The target is a DNA methylase from Longimonas.

Target sequence: MTRFPYDRNLRPLARALRKNMTKSERRLWTHLRRKQRGYTFNQQFIIGRYIVDFYARQLRLAIEVDGVTHDYEQGDGSDAERQRALEALGITMLRFSSTRIFKDLEQVLYEIDACIDGCERKRRSQ

Starting nanobody, numbered sequentially along the chain: QVQLVESGGGLVQPGGSLRLSCAASRSRIKIRIMGWYRQAPGKERESVASHTGDGFTEYADSVKGRFTISRDNAKNTVYLQMNSLKPEDTAVYYCTTIGRSGSPLSWGQGTQVTVSS

Predicted structure:
């Protein structure tokens, strides 16, 4: 799968994020790594001018873990712009709160697996 | 959007020190990573140092042991202490930020550091 263009200035920052993942990111990663769900996920992957938490290139599937509510607010609607930009590239976006990662992990994994199945059907029909 | 204000640049002799600071002006937004890049004339912009809110730091090999990044999370301000400066450190230094998941990379306007013999 050809990689989307991306801002190379983000490389050092993505590396720093991989070396210091949050507790919720690390918890989810232990269930994504080593092709446990049938596909390779990359951590802190750069697409365009954005860094996504986990990304499966074969599926064009991004999975993100969000912190407390005010950490998501950047003003002026930047979250919506980011979401729209990534979806316009054909990327499927899943977002889970850190609370769900700690308190509802089995359901989170079920939703991830269901999303993976949907991504597989979509790609086979192409 | 985050506004970044750098300060502390200037002219210094080799072996001297400077301390850069950069304040992010959107106080309700928690910035996950703040850092410093630099760009010398005719060269590509390069990472110098970065700091997560959790205290993890990363440095370019060329500045390890000489530069120290620190951060005041309450003020969303990052500092770069630059010691043992060399002519090769001459560049425009840019503060950068990345917020959690909804934020693109943000840049300040830069501050000039000149290390002249």
């Amino acid at each position: 799968m050809t990689r989307f263009p991306y801002d190379r200035n983000l490389r050092p920052l993505a590396r720093a994020l991989r070396k210091n993942m949050t507790k919720s990111e690390r918890r989810l990663w232990t269930h994504l790594r080593r092709k446990q769900r049938g596909y390779t996920f990359n951590q802190q992957f750069i697409i365009g001018r954005y860094i996504v938490d986990f990304y499966a290139r074969q599926l064009r599937l991004a999975i993100e873990v969000d912190g407390v509510t005010h950490d998501y607010e950047q003003g002026d609607g930047s979250d919506a712009e980011r979401q729209r930009a990534l979806e316009a590239l054909g990327i499927t976006m899943l977002r889970f709160s850190s609370t769900r990662i700690f308190k509802d992990l089995e359901q989170v994994l079920y939703e991830i697996d269901a999303c993976i199945d949907g991504c597989e059907r979509k790609r086979r029909s192409q | 959007q985050v506004q970044l204000v750098e300060s502390g640049g200037g002219l210094v002799q080799p072996g001297g020190s400077l301390r850069l600071s950069c304040a992010a002006s959107r106080s309700r937004i928690k910035i996950r990573i703040m850092g410093w890049y630099r760009q010398a004339p005719g060269k590509e912009r390069e990472s110098v140092a970065s700091h997560t809110g959790d205290g993890f730091t990363e440095y370019a090999d060329s500045v390890k042991g000489r530069f120290t990044i620190s951060r005041d999370n309450a003020k969303n301000t990052v500092y770069l202490q630059m010691n043992s400066l060399k002519p090769e450190d001459t560049a425009v230094y840019y503060c950068t930020t990345i917020g959690r998941s909804g934020s693109p990379l943000s840049w300040g306007q830069g501050t000039q550091v000149t290390v002249s013999s």

Every structure and binding outcome described here is a computational prediction, not a measurement.

## Step 1: Positions 33 and 99

With isoleucine 33 to threonine and glycine 99 to lysine in place, the binder is predicted to fall far short of its parent, the starting design. In the parent, Ile33 of CDR1 rests against the target's Leu13, while Gly99 of CDR3 has no stable partner. The variant cannot be placed reliably on the target, so neither mutation can be singled out.

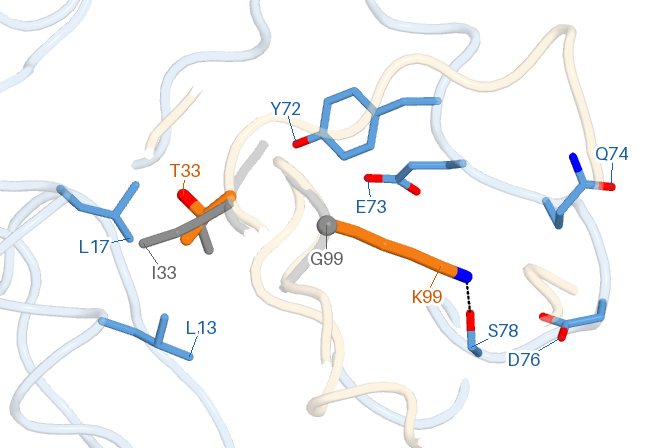
Isoleucine 33 to threonine and glycine 99 to lysine, with old side chains in gray, new ones in orange and target residues, including Leu13 and Glu73, in blue. Dashes in these pictures mark polar contacts in a single prediction; the description keeps to bonds found in a majority of the models.

## Step 2: Positions 32 and 50

Mutating arginine 32 to asparagine and serine 50 to threonine is a large predicted loss for binding. The parent's Arg32, in CDR1, lies against the target's Leu17 and forms a salt bridge with its Glu25, while Ser50, in CDR2, grazes target Leu13 and Ala16. Neutral asparagine cannot form that bridge, which may contribute, but no dependable complex emerges to confirm it.

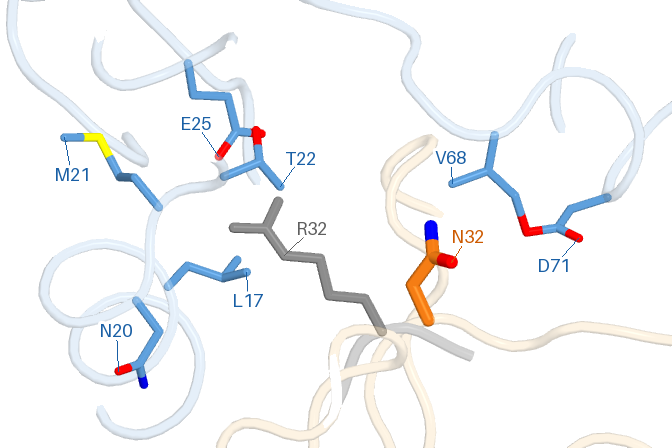
Arginine 32 to asparagine, with target residues including Leu17 and Glu25.

## Step 3: Positions 102 and 103

The variant carrying glycine 102 to alanine and serine 103 to lysine is computed to bind more weakly than the parent. Both original CDR3 residues only brush the target's Arg82. The variant's placement is uncertain, and the contacts leave the decline unexplained.

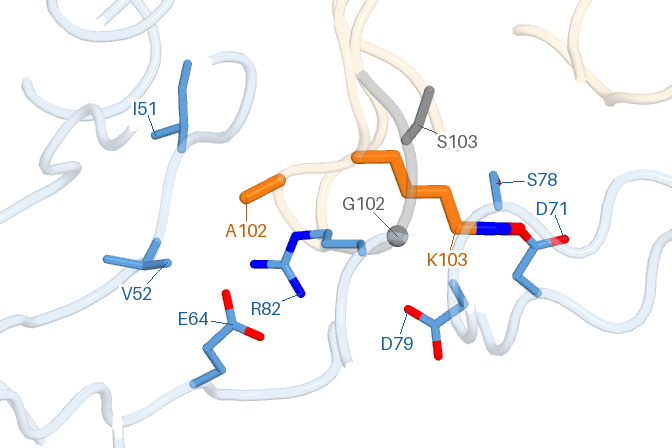
Glycine 102 to alanine and serine 103 to lysine, with target residues including Ile51, Asp79 and Arg82.

## Step 4: Positions 32 and 52

With arginine 32 to proline and threonine 52 to phenylalanine, the modelled binder greatly underperforms the parent. Proline cannot replace the salt bridge to target Glu25, and phenylalanine lacks the hydroxyl with which Thr52, in CDR2, can hydrogen-bond to target Asn20. Either loss could matter, though the variant has no trustworthy binding geometry to inspect.

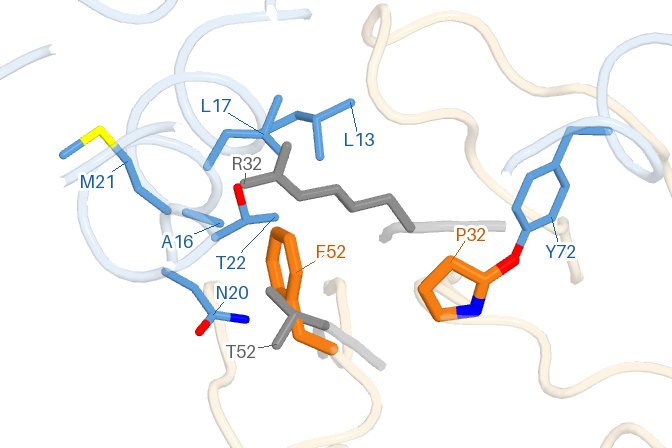
Arginine 32 to proline and threonine 52 to phenylalanine, with target residues including Leu17 and Asn20.

## Step 5: Position 50

Serine 50 to glycine is, on its own, a severe loss for predicted binding. Although the serine only skims the target's Leu13 and Ala16, no well-defined complex is found without it. Such light contacts hardly account for the effect; glycine may instead loosen the strand supporting CDR2.

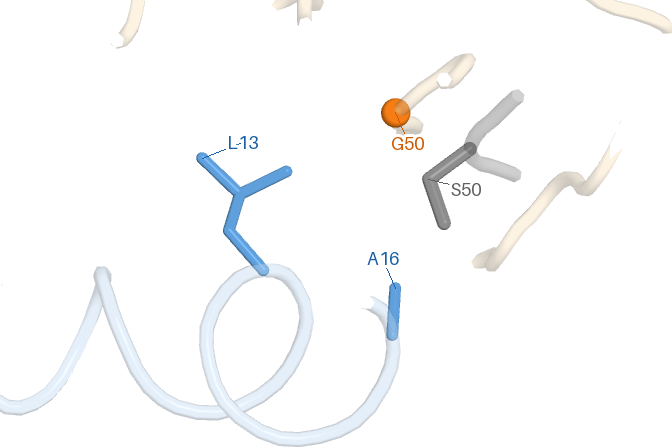
Serine 50 to glycine, with the target's Leu13 and Ala16.

## Step 6: Positions 28 and 32

The variant combining arginine 28 to glutamine with arginine 32 to proline is expected to be a far weaker binder than the parent. CDR1 gives up the arginines that meet the target's Glu73 and Glu25, respectively, and the binder no longer settles convincingly on the target. Lost charge complementarity and a loop distorted by proline are both plausible causes.

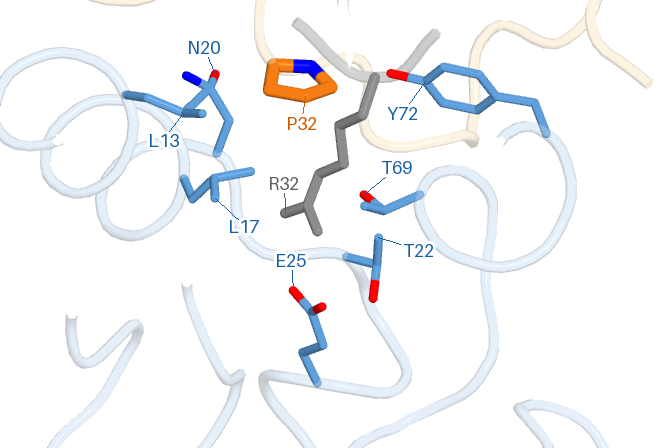
Arginine 32 to proline, with target residues including Leu17, Asn20 and Glu25.

## Step 7: Position 102

With glycine 102 to lysine in place, the binder is predicted to outbind the parent. Where glycine had only a glancing contact with target Arg82, the lysine lies along the target's Leu17 and Ile51, forms salt bridges with its Glu25 and Asp53, and hydrogen-bonds to its Gln44. Lysine seems well suited here, offering a hydrocarbon stem to the nonpolar residues and a charged tip to the acidic ones. This variant becomes the parent.

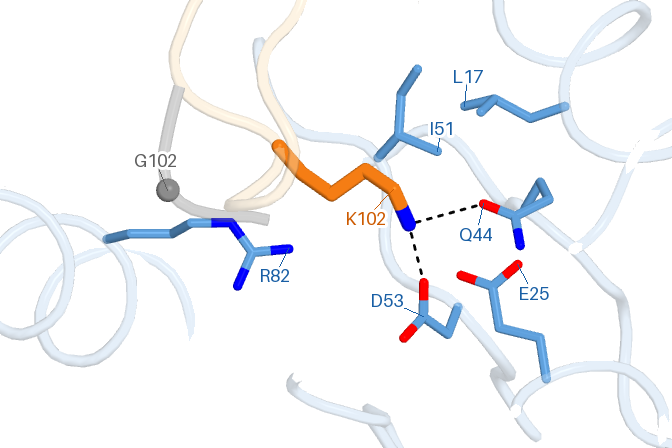
Glycine 102 to lysine, with the old binder laid onto the new pose, among target Leu17, Glu25, Gln44, Ile51, Asp53 and Arg82.

## Step 8: Positions 54 and 104

Mutating aspartate 54 to tyrosine and proline 104 to phenylalanine is a computed loss for binding. In the parent, Asp54 of CDR2 hydrogen-bonds to target Asn20, and Pro104 of CDR3 sits against target Arg49 and Tyr50. Neither aromatic replacement finds a lasting partner, and the binder shifts. Its Ile33 gains contact with target Ala16, and its Tyr37 with target Pro12 and Leu13, but Lys102 loses its bridge to target Glu25 and Leu105 leaves target Leu13. The added bulk may fit poorly, and the parent is retained.

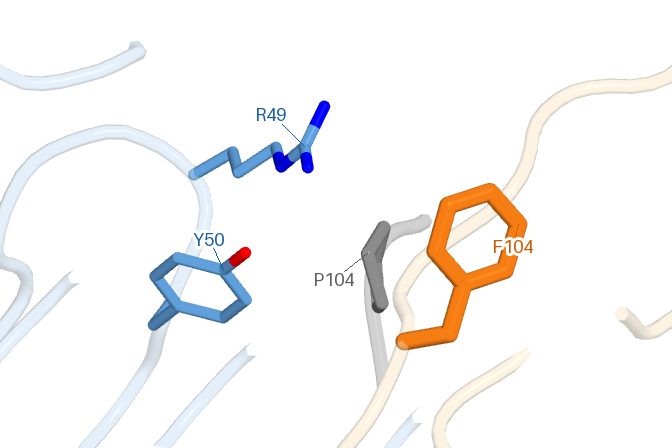
Proline 104 to phenylalanine, with the target's Arg49 and Tyr50.

## Step 9: Positions 29 and 52

The variant with isoleucine 29 to serine and threonine 52 to leucine is a stronger predicted binder than the parent. Position 29, in CDR1, has no consistent contact before or after. Leu52 trades the hydrogen bond to target Asn20 for close contact with Ala16, Leu17 and Asn20 on that helix. The binder's Arg28 and Tyr37 also settle against target Asp76 and Asn9, respectively. Better nonpolar coverage of the helix is the likeliest explanation, although the leucine is not tested alone. Both mutations are carried forward.

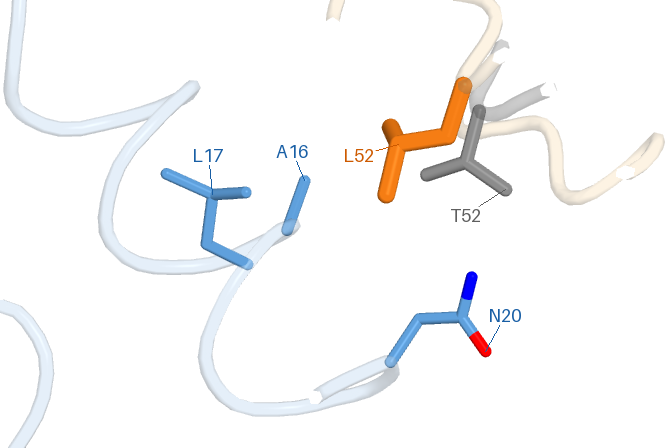
Threonine 52 to leucine, with the target's Ala16, Leu17 and Asn20.

## Step 10: Positions 100 and 104

With arginine 100 to phenylalanine and proline 104 to glycine, both in CDR3, the modelled binder outbinds the parent. Arg100 scarcely reaches target Asp66, whereas Phe100 leans on target Thr69 and makes a backbone hydrogen bond to target Glu73. Gly104 exchanges proline's contacts with target Arg49 and Tyr50 for a main-chain hydrogen bond with the Arg49 backbone.

Nearby, the backbone of the binder's Lys102 pairs with that of target Ile51, and Ser103 adds a backbone hydrogen bond to target Arg49. Ser29 now meets target Glu73, while Arg28 leaves target Asp76 and Lys102 leaves target Leu17. Glycine may let the loop align with the target's main chain, but the mutations' contributions cannot be separated. Both pass into the new parent.

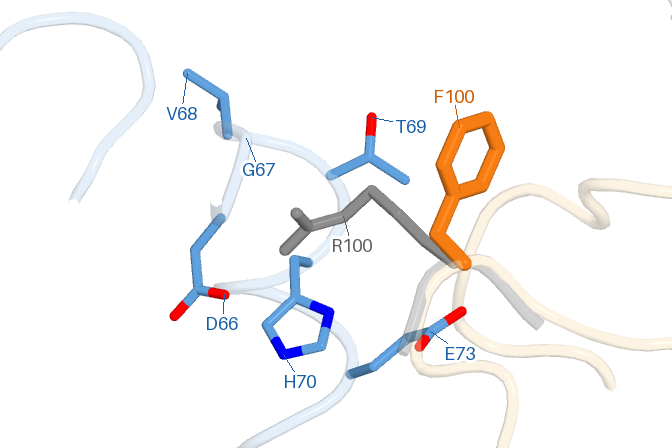
Arginine 100 to phenylalanine, with target residues including Asp66, Thr69 and Glu73.

## Step 11: Position 34

Methionine 34 to leucine is a loss for predicted binding. Neither side chain holds a contact with the target, yet the binder's Ser29 no longer rests on target Glu73. This CDR1 position usually points into a nanobody's core, so the effect may be indirect, through the shape of the loop. Methionine is kept.

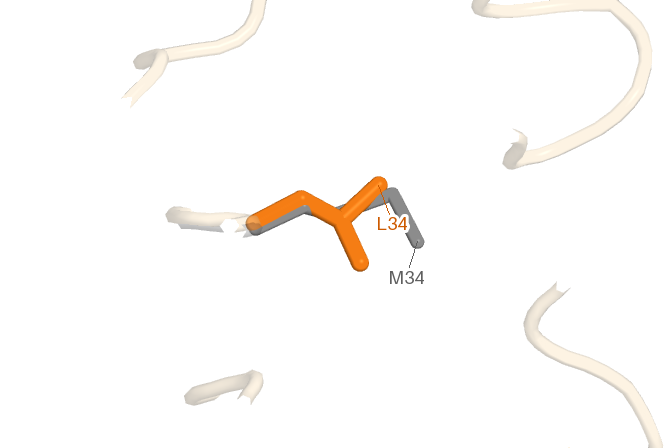
Methionine 34 to leucine, with no target residue close enough to be drawn.

## Step 12: Positions 32 and 56

The variant bearing arginine 32 to lysine and phenylalanine 56 to tryptophan is computed to bind about as well as the parent. Arg32, by now without its salt bridge, lies against target Leu17, which lysine only grazes. In CDR2, Trp56 keeps phenylalanine's contacts with target Lys19 and Asn20 but not Ala16, and Glu58 ceases to lie against target Lys19. These conservative mutations seem tolerated, but neither is adopted.

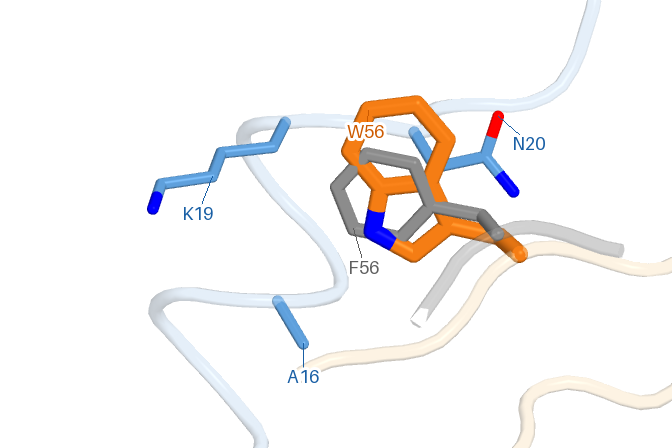
Phenylalanine 56 to tryptophan, with the target's Ala16, Lys19 and Asn20.

## Step 13: Position 56

With phenylalanine 56 to alanine in place, the binder is predicted to roughly match the parent. Alanine retains contact with target Asn20 while giving up Ala16 and Lys19, and the hydrogen bond to Asn20 passes from the binder's Asp54 to its Glu58. The aromatic ring thus appears dispensable despite its contacts. The parent is unchanged.

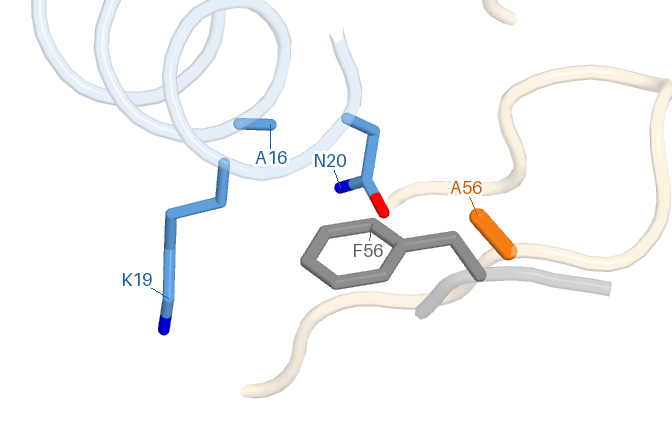
Phenylalanine 56 to alanine, with the target's Ala16, Lys19 and Asn20.

## Step 14: Positions 52 and 58

Mutating leucine 52 to isoleucine and glutamate 58 to phenylalanine is a modelled loss for binding. Ile52 reaches target Ala16 but no longer Leu17 or Asn20. The parent's Glu58, in CDR2, touches target Ala16 and forms a salt bridge with target Lys19, whereas phenylalanine engages nothing steadily. Both mutations reduce contact with the same helix, and neither is kept.

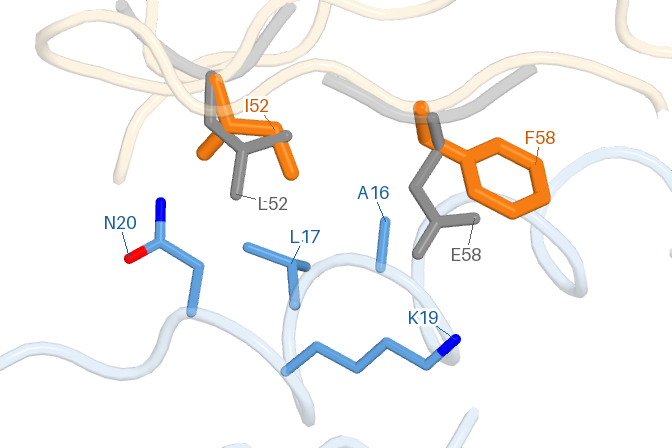
Leucine 52 to isoleucine and glutamate 58 to phenylalanine, with the target's Ala16, Leu17, Lys19 and Asn20.

## Step 15: Positions 103 and 105

The variant with serine 103 to leucine and leucine 105 to asparagine is expected to bind far more weakly than the parent. In CDR3, residue 103 abandons the target's Arg49 and Tyr50 for its Ser78 and Arg82. Leu105 covers target Asn9, Leu10 and Leu13, of which asparagine keeps only Leu10. Lys102 gains a backbone hydrogen bond to target Arg82, but Leu52 slips off target Ala16 and Leu17, and Ser29 no longer rests on target Glu73. A displaced loop and a polar residue on a nonpolar patch may both contribute. The parent stands.

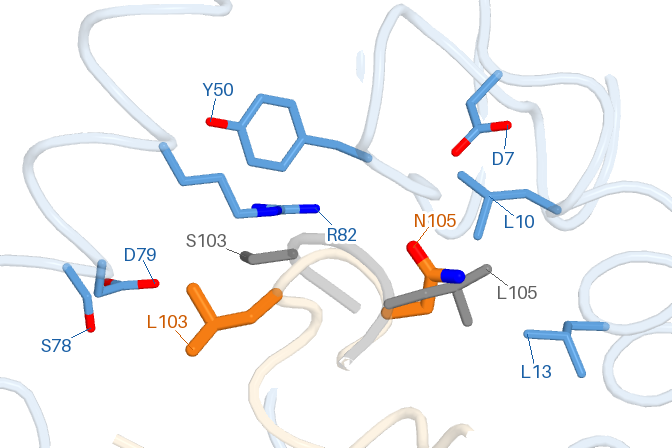
Serine 103 to leucine and leucine 105 to asparagine, with target residues including Leu10, Leu13, Tyr50 and Arg82.

## Step 16: Positions 54 and 101

With aspartate 54 to glycine and serine 101 to glycine, the binder is computed to underperform the parent. Position 54 loses its hydrogen bond to target Asn20, and position 101, in CDR3, loses its bonds to target Glu73 while keeping the backbone bond to target Arg82. Leu52 and Glu58 also draw back from target Asn20 and Lys19, respectively. Lost polar contacts and added flexibility could each be responsible, and the mutations are dropped.

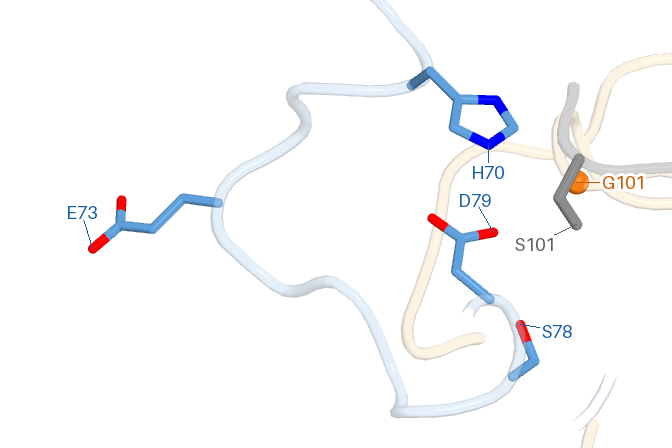
Serine 101 to glycine, with the target's His70, Glu73, Ser78 and Asp79.

## Step 17: Position 52

Leucine 52 to isoleucine alone is a predicted loss for binding. As in step 14, isoleucine keeps target Ala16 and loses Leu17 and Asn20. The binder's Asp54 also loses its hydrogen bond to Asn20, and its Ser29 and Glu58 sit less closely on target Glu73 and Lys19. Since the two residues are isomers, shape probably matters: leucine branches farther from the backbone and may reach across the helix better. Leucine is retained.

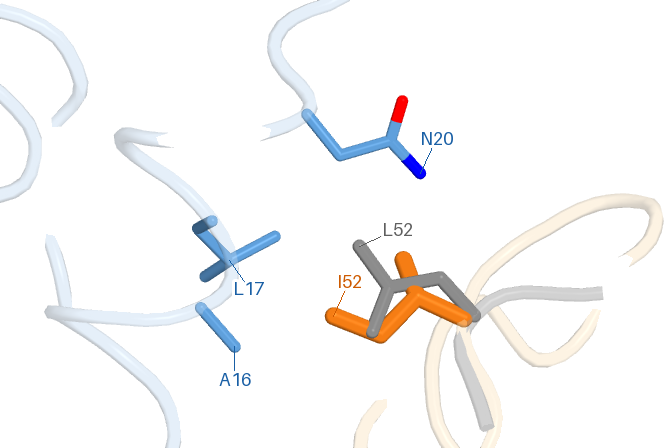
Leucine 52 to isoleucine, with the target's Ala16, Leu17 and Asn20.

## What the predictions favor

The best design is that of step 10, which is predicted to bind far better than the start. It carries isoleucine 29 to serine, threonine 52 to leucine, arginine 100 to phenylalanine, glycine 102 to lysine and proline 104 to glycine.

Final sequence: QVQLVESGGGLVQPGGSLRLSCAASRSRSKIRIMGWYRQAPGKERESVASHLGDGFTEYADSVKGRFTISRDNAKNTVYLQMNSLKPEDTAVYYCTTIGFSKSGLSWGQGTQVTVSS

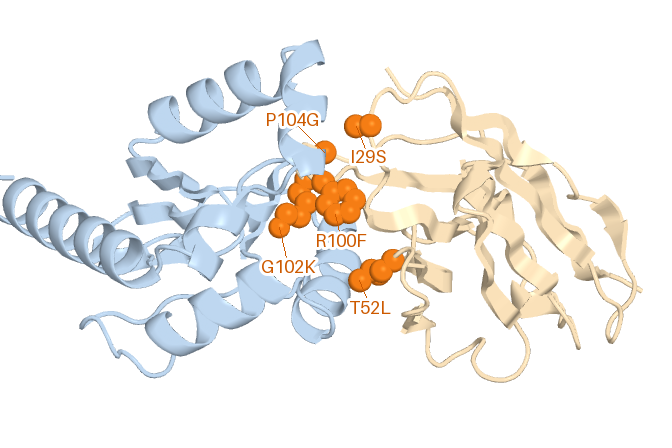
The whole final complex, with the target in pale blue, the binder in pale orange and side chains that differ from the start as orange spheres.

The predictions favor a CDR3 that hydrogen-bonds to the target's backbone at Arg49 and Ile51 and directs a lysine from position 102 toward target Gln44 and Asp53. That lysine is the only gain traced to a single mutation. Phe100 and Gly104 are favored as a pair, alongside small polar serines at 101 and 103 and a nonpolar Leu105 over the target's Leu10 and Leu13.

Along the target's surface from Asn9 to Asn20, the preferred binder presents leucine at 52, a hydrogen-bonding aspartate at 54 and a glutamate at 58 opposite target Lys19, supported by its own Arg32, Ile33, Tyr37, Ser47 and Trp107. Position 56 tolerates both small and large side chains.

The predictions argue most directly against glycine at 50, isoleucine at 52 and leucine at 34. With less certainty, because the evidence comes from paired mutations, they also disfavor proline or asparagine at 32, aromatic residues at 54, 58 or 104, glycine at 54 or 101, large residues at 103, and polar replacements at 33 or 105.